# Shaping a minibinder for a molybdenum cofactor guanylyltransferase

Our target is a probable molybdenum cofactor guanylyltransferase from Bacteroidota, or possibly one domain of it. The site is mostly loops, with polar and positively charged side chains set among glycine and proline.

The target sequence: MQTEAAFSNTHALVLCGGQSSRMGTDKSMLVYHQKPQRYHVYDMLQPFCEKTFISCKHAGIHTIEHGYACLADDHRYTNSGPVAALLTAFEKFPGKNILLVGCDYPFLSTADLRQLASHCHGNRAAGFTNGKTYEPLLAWYPHTLYMELKERFQAGRQSMKHLLEETGAVKVIPENEQSLFSVDTKDKYEMAKDALKR

Our starting binder, 75 residues long: SSIEELKEELKEIIAEILDELQDARQEYLEENGIPPPFDESGESDDEEEYIKNEEVKKMNAEIKALYELYDYLDQ

The predicted pose of the binder on its target:
Amino acid sequence: MQTEAAFSNTHALVLCGGQSSRMGTDKSMLVYHQKPQRYHVYDMLQPFCEKTFISCKHAGIHTIEHGYACLADDHRYTNSGPVAALLTAFEKFPGKNILLVGCDYPFLSTADLRQLASHCHGNRAAGFTNGKTYEPLLAWYPHTLYMELKERFQAGRQSMKHLLEETGAVKVIPENEQSLFSVDTKDKYEMAKDALKR
Amino acid sequence: SSIEELKEELKEIIAEILDELQDARQEYLEENGIPPPFDESGESDDEEEYIKNEEVKKMNAEIKALYELYDYLDQ
Repeated sequence: MQTEAAFSNTHALVLCGGQSSRMGTDKSMLVYHQKPQRYHVYDMLQPFCEKTFISCKHAGIHTIEHGYACLADDHRYTNSGPVAALLTAFEKFPGKNILLVGCDYPFLSTADLRQLASHCHGNRAAGFTNGKTYEPLLAWYPHTLYMELKERFQAGRQSMKHLLEETGAVKVIPENEQSLFSVDTKDKYEMAKDALKR
Repeated sequence: SSIEELKEELKEIIAEILDELQDARQEYLEENGIPPPFDESGESDDEEEYIKNEEVKKMNAEIKALYELYDYLDQ
């Protein structure tokens, strides 16, 4: 019973992508903060939302450690990218807003989450951006976007970046630009680990 | 009821067909060097080539019709 959750009427979804071709490993299991990233992000999100889930493919459910809730993609949405996770969440939890957080952002902090939450009201999505493009996996999606998302998806439109752009999402420029640093290579991973030791 | 059981069976068959069609679309994109409308980070490359491709449009129309049938059965 959290009456003070920073994201109102919101469930969080930690997106565990597949292996990166440039890294040759499951990025959600990389360790930046003493545990695999998907669990670090899950723990960080728990106090900010009503419920938190690790998004996974059905085949990956058995890999989730005891104590972490998961939400498997609906089998209708195969090979559909991150939109599959968002549609699944909206359909499983009618009326709930969804916060999507990917695992590629080792510098994401609770201060960033508080900043984002201050913009997450009403029927407009809100997403972090560098001023030019949104980060769709660092964004809040109100439940009222479900029907437009579904219609776009069924017509073959799967870009979440275009969804945010075309629906006029609130642009949130993080106070710390490092928060948007995304790890997609082994070099960037080592750089991030070195930076976090300091 | 037997009607509800039949509807569930049909929805599962439609989902299997959707799975096959979505896999075929993915294979077509790969064979023709068309960037998918998403990547592992959730970013979209140039969606325009995907949207304008006539074979992709045909595949998307078939997929859409099946989603509409699924929704009808799901009531």

Every structure and binding change here comes from computation, with nothing measured at the bench.

At the outset, the binder's helix 1 hydrogen-bonds to target R76, T78 and N79. A long loop lays binder F38 across target N79 through P82 and Q158. Helix 2 meets target G156, R157 and H162, while helix 3 rests against target R76 and Q154. We build each candidate on the best design so far and compare the two.

## The flanking helices and the long loop

Swap in E12D and Y67L, and the binder is predicted to bind much like the starting design. Position 12, in helix 1, only grazes target H75 to begin with. In helix 3, leucine keeps the tyrosine's contacts with target R76 and F153, but gives up Y77, Q154 and a hydrogen bond to the R76 backbone. New contacts from binder L18 and Q22 may compensate. We keep the starting design.

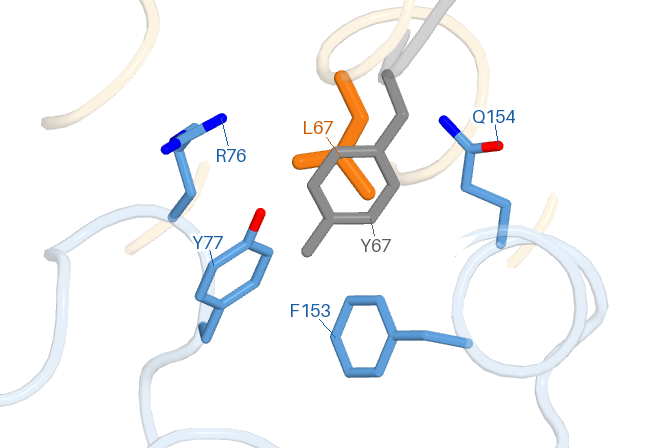
Binder Y67L beside target R76, Y77, F153 and Q154, with the old side chain gray, the new one orange and the target's residues blue. The close-ups each come from a single predicted structure, whose polar contacts are dashed; the text follows the consensus of the predictions, so the two can differ.

Next, S41D and S44T on the binder's loop: predicted binding is flat. Position 41 loses its faint touch on target D104 and L137. At 44, the serine's hydrogen bond to target S159 gives way to a threonine that just brushes K161. That bond seems dispensable, and neither mutation is kept.

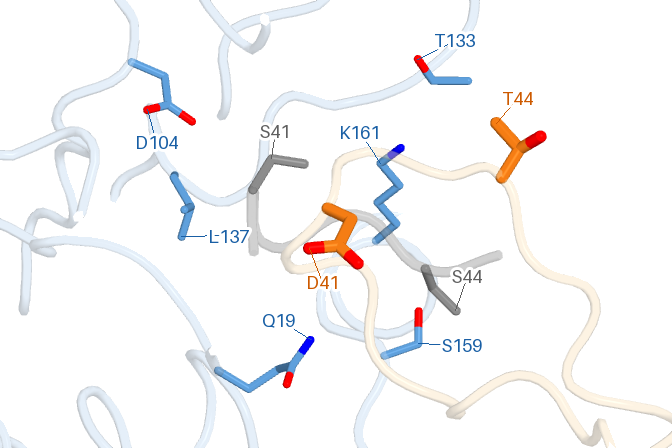
Binder S41D and S44T among target D104, L137, S159 and K161.

In terms of predicted binding, Q22G with E40D makes the binder superior to the starting design. In helix 1, the glutamine's hydrogen bonds to the backbone of target R76 and T78 disappear, and glycine bonds to target N79 through its own backbone. The pose shifts: binder L18 and D19 engage target H75, and binder R25 reaches the target's T78 backbone. In the loop, E40 only skims the target and D40 has no steady partner. Removing a side chain may let the helix settle differently, but we cannot separate the two mutations. Both go forward.

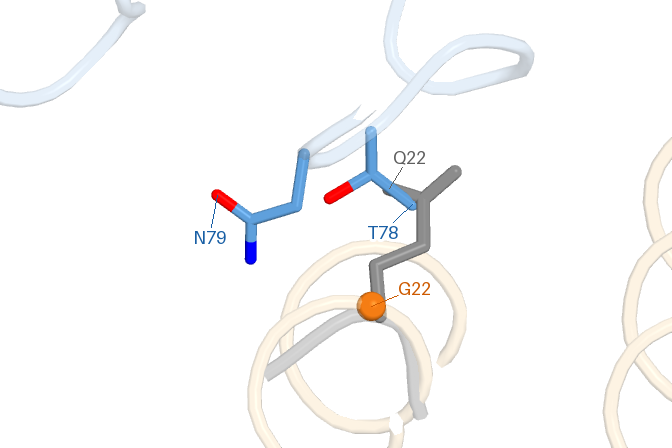
Binder Q22G near target T78 and N79, with the old binder laid onto the new pose.

Swap in F38W, and we get a stronger predicted binder than the best design so far. Both rings at this loop position lie against target S80, G81, P82 and Q158. With the partners unchanged, the likely explanation is that tryptophan's broader face covers them more fully, since glycine and proline offer a good resting place for an aromatic ring. We keep W38.

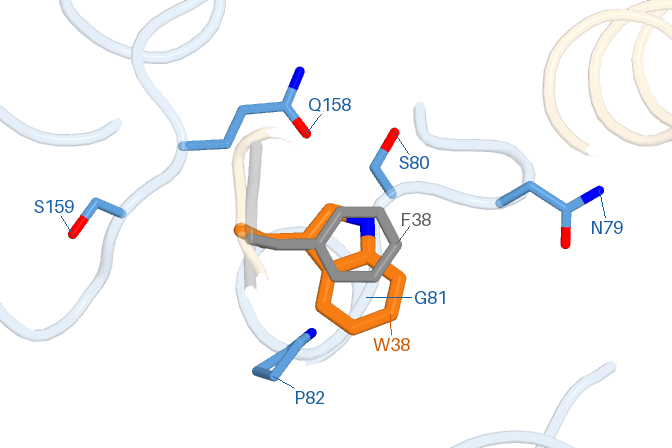
Binder F38W against target N79, S80, G81, P82 and Q158.

## The patches around target H75 and G156

Now L18V, D23L and Y50W on the binder: predicted binding is sharply down. In helix 1, the shorter V18 loses the leucine's packing against target H75 and its backbone hydrogen bond to T78. The side chain of L23 cannot replace the aspartate's bond to target N79. In helix 2, W50 gains a hydrogen bond to the target's G156 backbone, but binder I51 loses contact with that glycine. Any of these could contribute, and all three mutations are dropped.

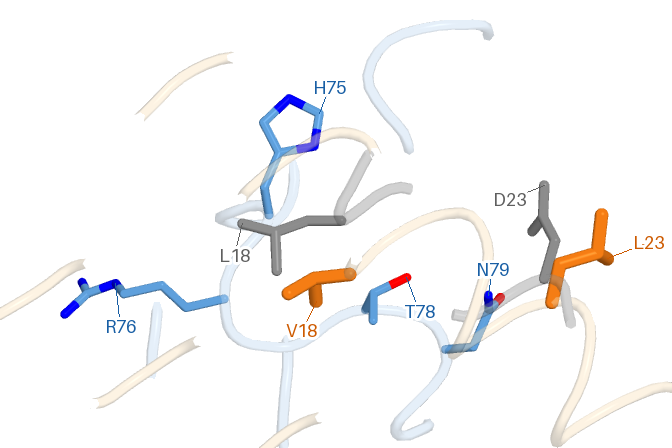
Binder L18V and D23L beside target H75, R76, T78 and N79.

As for A15L with Y50S, the prediction puts this candidate far below the best design so far. In helix 1, leucine keeps the alanine's contact with target H75 and adds R76, yet binder L18 and D19 lose their hydrogen bonds to target T78 and H75. Serine at 50 makes no lasting contact, and binder I51 again leaves target G156. Either mutation could be responsible, and we keep neither.

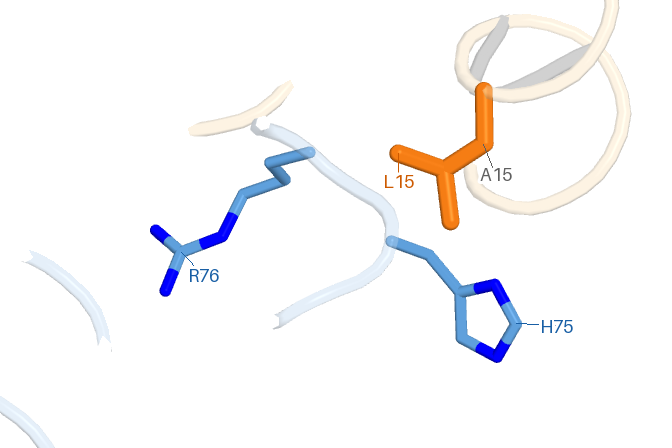
Binder A15L near target H75 and R76, with the old binder laid onto the new pose.

Swap in A15G and E68D, and the binder is expected to bind about like the best design so far. Glycine loses most of the alanine's contact with target H75, while binder D19 now leans on that histidine, perhaps making up the difference. Position 68, in helix 3, has no steady target contact either way. The pair is not carried forward.

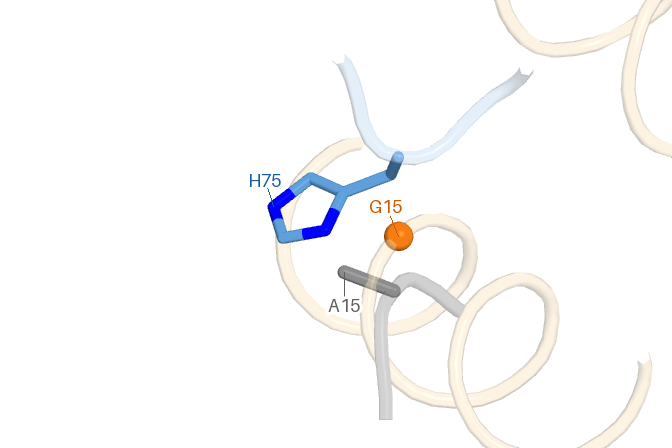
Binder A15G beside target H75.

Y50Q alone on the binder: computed binding falls steeply. The tyrosine only grazes target G156 and Q158, and glutamine holds neither, so direct contacts hardly explain the size of the drop. But binder I51 loses target G156, and binder L18 loses its packing against target H75. All three replacements of Y50 coincide with that I51 loss, which suggests that tyrosine helps position helix 2. Y50 stays.

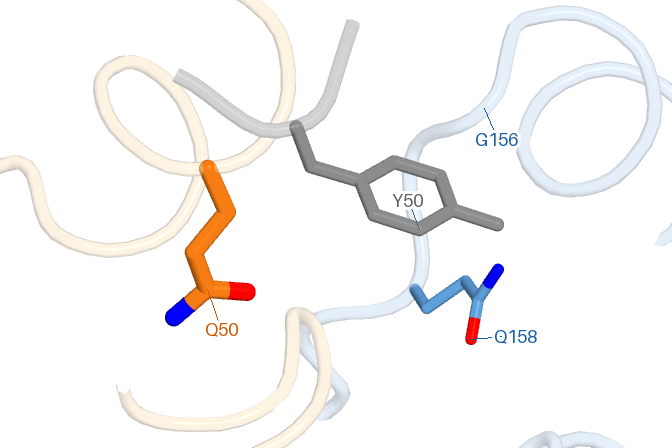
Binder Y50Q near target G156 and Q158.

In terms of modelled binding, A15G, D23Q and Y67I together improve on the best design so far. G15 trades the alanine's packing for a backbone hydrogen bond to target H75, possibly because glycine allows a closer approach. Q23 gives up the aspartate's bond to target N79. In helix 3, I67 rests on target R76 as the tyrosine does, and binder Y70 joins it. Recall that A15G brings no gain alongside E68D, so we cannot simply credit the glycine. All three go forward.

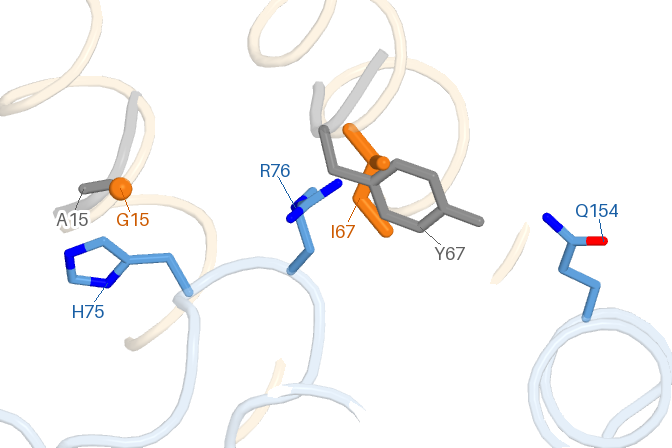
Binder Y67I and A15G with target H75, R76 and Q154.

## Target N79 and the stretch from G156 to H162

Swap in G15M and E47N, and predicted binding ends up about the same. In helix 2, E47 lies against target R157 and S159 and hydrogen-bonds to H162 and the backbone of Q158 and S159. The shorter asparagine bonds only to the target's G156 backbone. Meanwhile, M15 exchanges the glycine's hydrogen bond for packing against target H58 and H75, and other helix 1 contacts rearrange. Gains there may offset losses at 47. Neither mutation is kept.

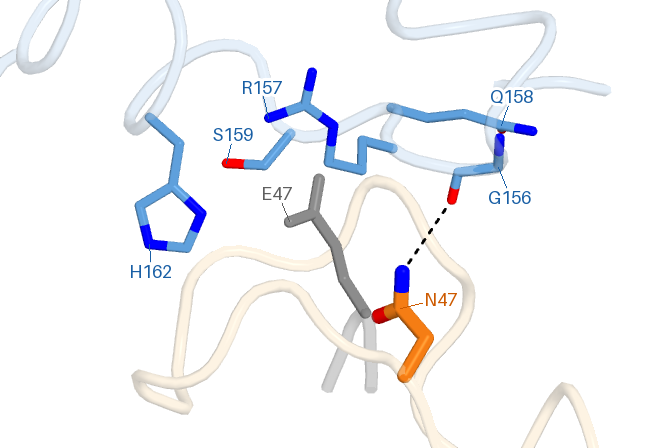
Binder E47N among target G156, R157, Q158, S159 and H162.

Q26L on the binder's helix 1: expected binding is level with the best design so far. The glutamine has no steady partner, whereas leucine settles against target N79. That added contact apparently does little by itself, and the mutation is set aside.

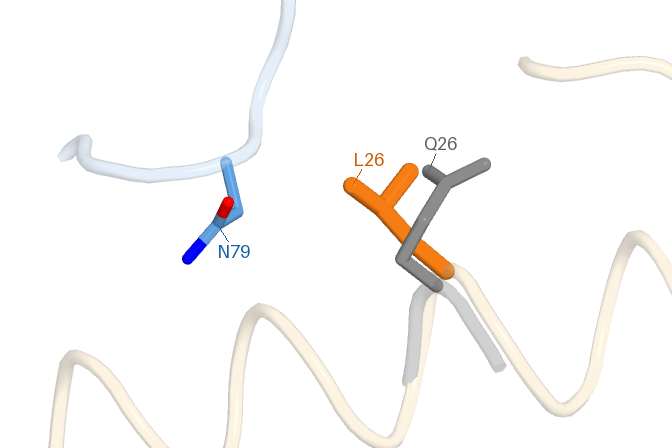
Binder Q26L beside target N79.

For binding the target, S41D is predicted to leave us on par with the best design so far. Serine at this loop position brushes target K161, and aspartate brushes both K161 and T133. You might expect an acid near a lysine to help, but no salt bridge appears. We keep the serine.

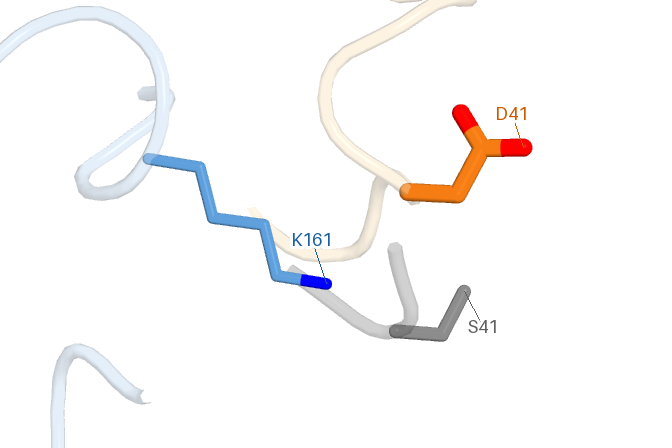
Binder S41D near target K161, with the old binder laid onto the new pose.

Swap in W38F, D40E and E47D, and the binder is predicted to be far weaker. Each looks conservative, yet F38 loses the tryptophan's contacts with target N79 and Q158. In the best design so far, D40 hydrogen-bonds to target S159 and the backbone of M160 and K161, whereas E40 merely skims target D104 and L137. D47 holds none of the glutamate's contacts, and the pose shifts. With several anchors disturbed at once, we cannot divide the blame. None of these is kept.

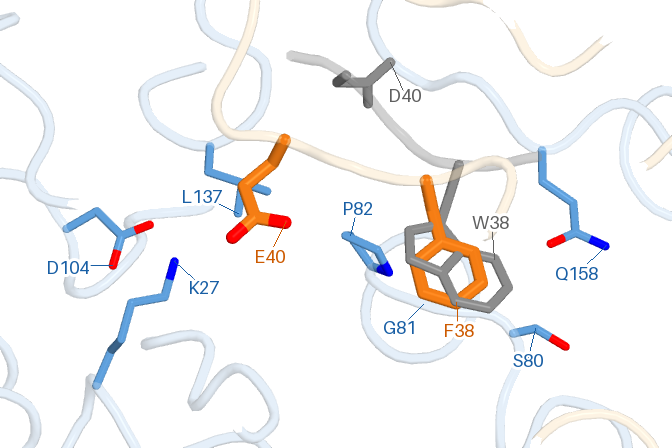
Binder W38F and D40E with target S80, G81, P82, D104, L137 and Q158.

D40E by itself on the binder: predicted binding is down. Of the aspartate's contacts, only the hydrogen bond from the binder's backbone to target K161 survives. The charge is identical, so geometry is the likely cause: an extra methylene probably carries the carboxylate past the donors on target S159 through K161. D40 stays.

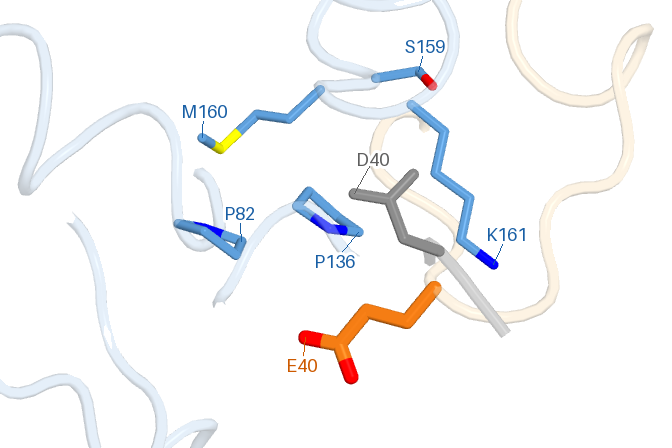
Binder D40E near target S159, M160 and K161.

In terms of computed binding, D19E, D40G and E47I make the binder far inferior to the best design so far. In helix 1, E19 preserves the aspartate's hold on target H75 and adds packing against T78. But glycine at 40 and isoleucine at 47 have no side-chain oxygens to accept hydrogen bonds, and neither keeps a steady target contact. Those losses are the likelier cause, though this candidate does not isolate them. We discard all three.

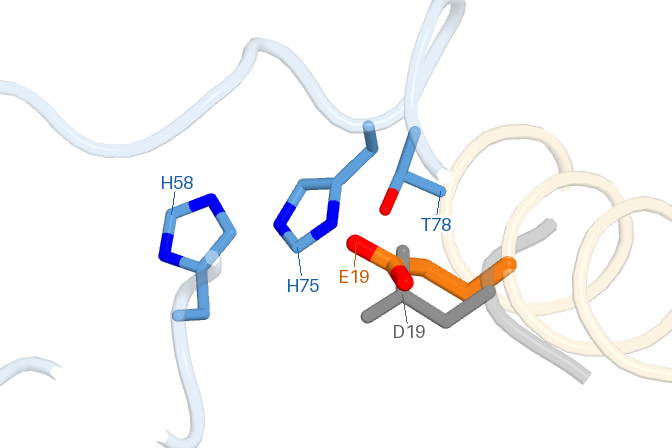
Binder D19E beside target H58, H75 and T78.

Swap in I14V and Q26L, both in helix 1, and the binder ends up stronger in the prediction. L26 again meets target N79, while neither residue at 14 has a steady target contact. Elsewhere, binder D40 gains packing against target S159, and binder D74 forms a salt bridge with target R76. Since Q26L alone is neutral on this same design, V14 appears to matter, by itself or together with L26. It may adjust how the helices sit, but the contacts do not show how. Both are kept.

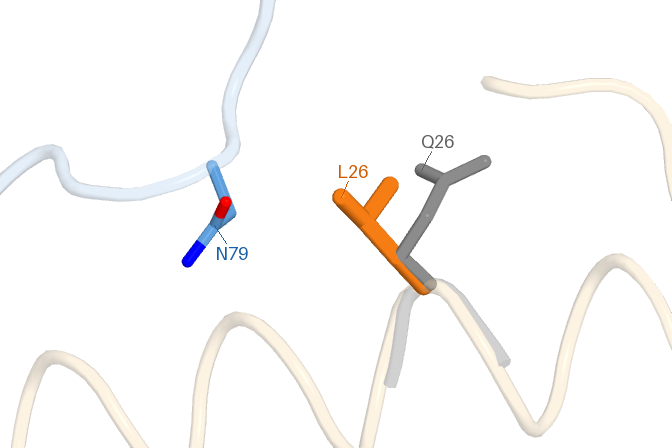
Binder Q26L with target N79.

## The whole interface

That candidate is our best overall, with a confidently modelled interface and predicted binding far better than at the start. It carries I14V, A15G, Q22G, D23Q, Q26L, F38W, E40D and Y67I.

Its sequence: SSIEELKEELKEIVGEILDELGQARLEYLEENGIPPPWDDSGESDDEEEYIKNEEVKKMNAEIKALIELYDYLDQ

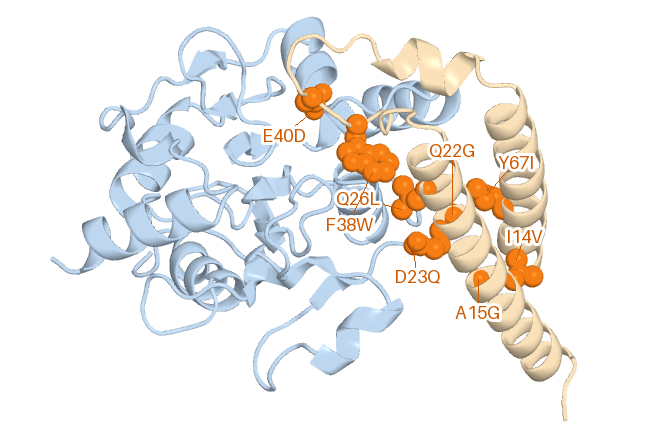
The final complex, with the target pale blue, the binder pale orange and the side chains that differ from the start as orange spheres.

So what does this target want? In the binder's loop, the predictions favor a broad aromatic, tryptophan, at 38 over target N79 through P82 and Q158, and a short acid, aspartate, at 40 against target S159 through K161. In helix 2 they favor tyrosine at 50, apparently supporting I51 against target G156. Single mutations back all three choices. Glutamate at 47 suits target R157 through S159 and H162, though that evidence comes from combinations, and asparagine is tolerated in one.

More tentatively, they favor glycines at binder 15 and 22, with L18 and D19 meeting target H75, and valine at 14 paired with leucine at 26. Helix 3 surrounds target R76 with packing from I67 and Y70 and negative charge from D71 and D74.

The predictions argue against lengthening binder D40, shrinking W38, removing the acids at 40 and 47 together, or replacing Y50 just because it makes so little direct contact.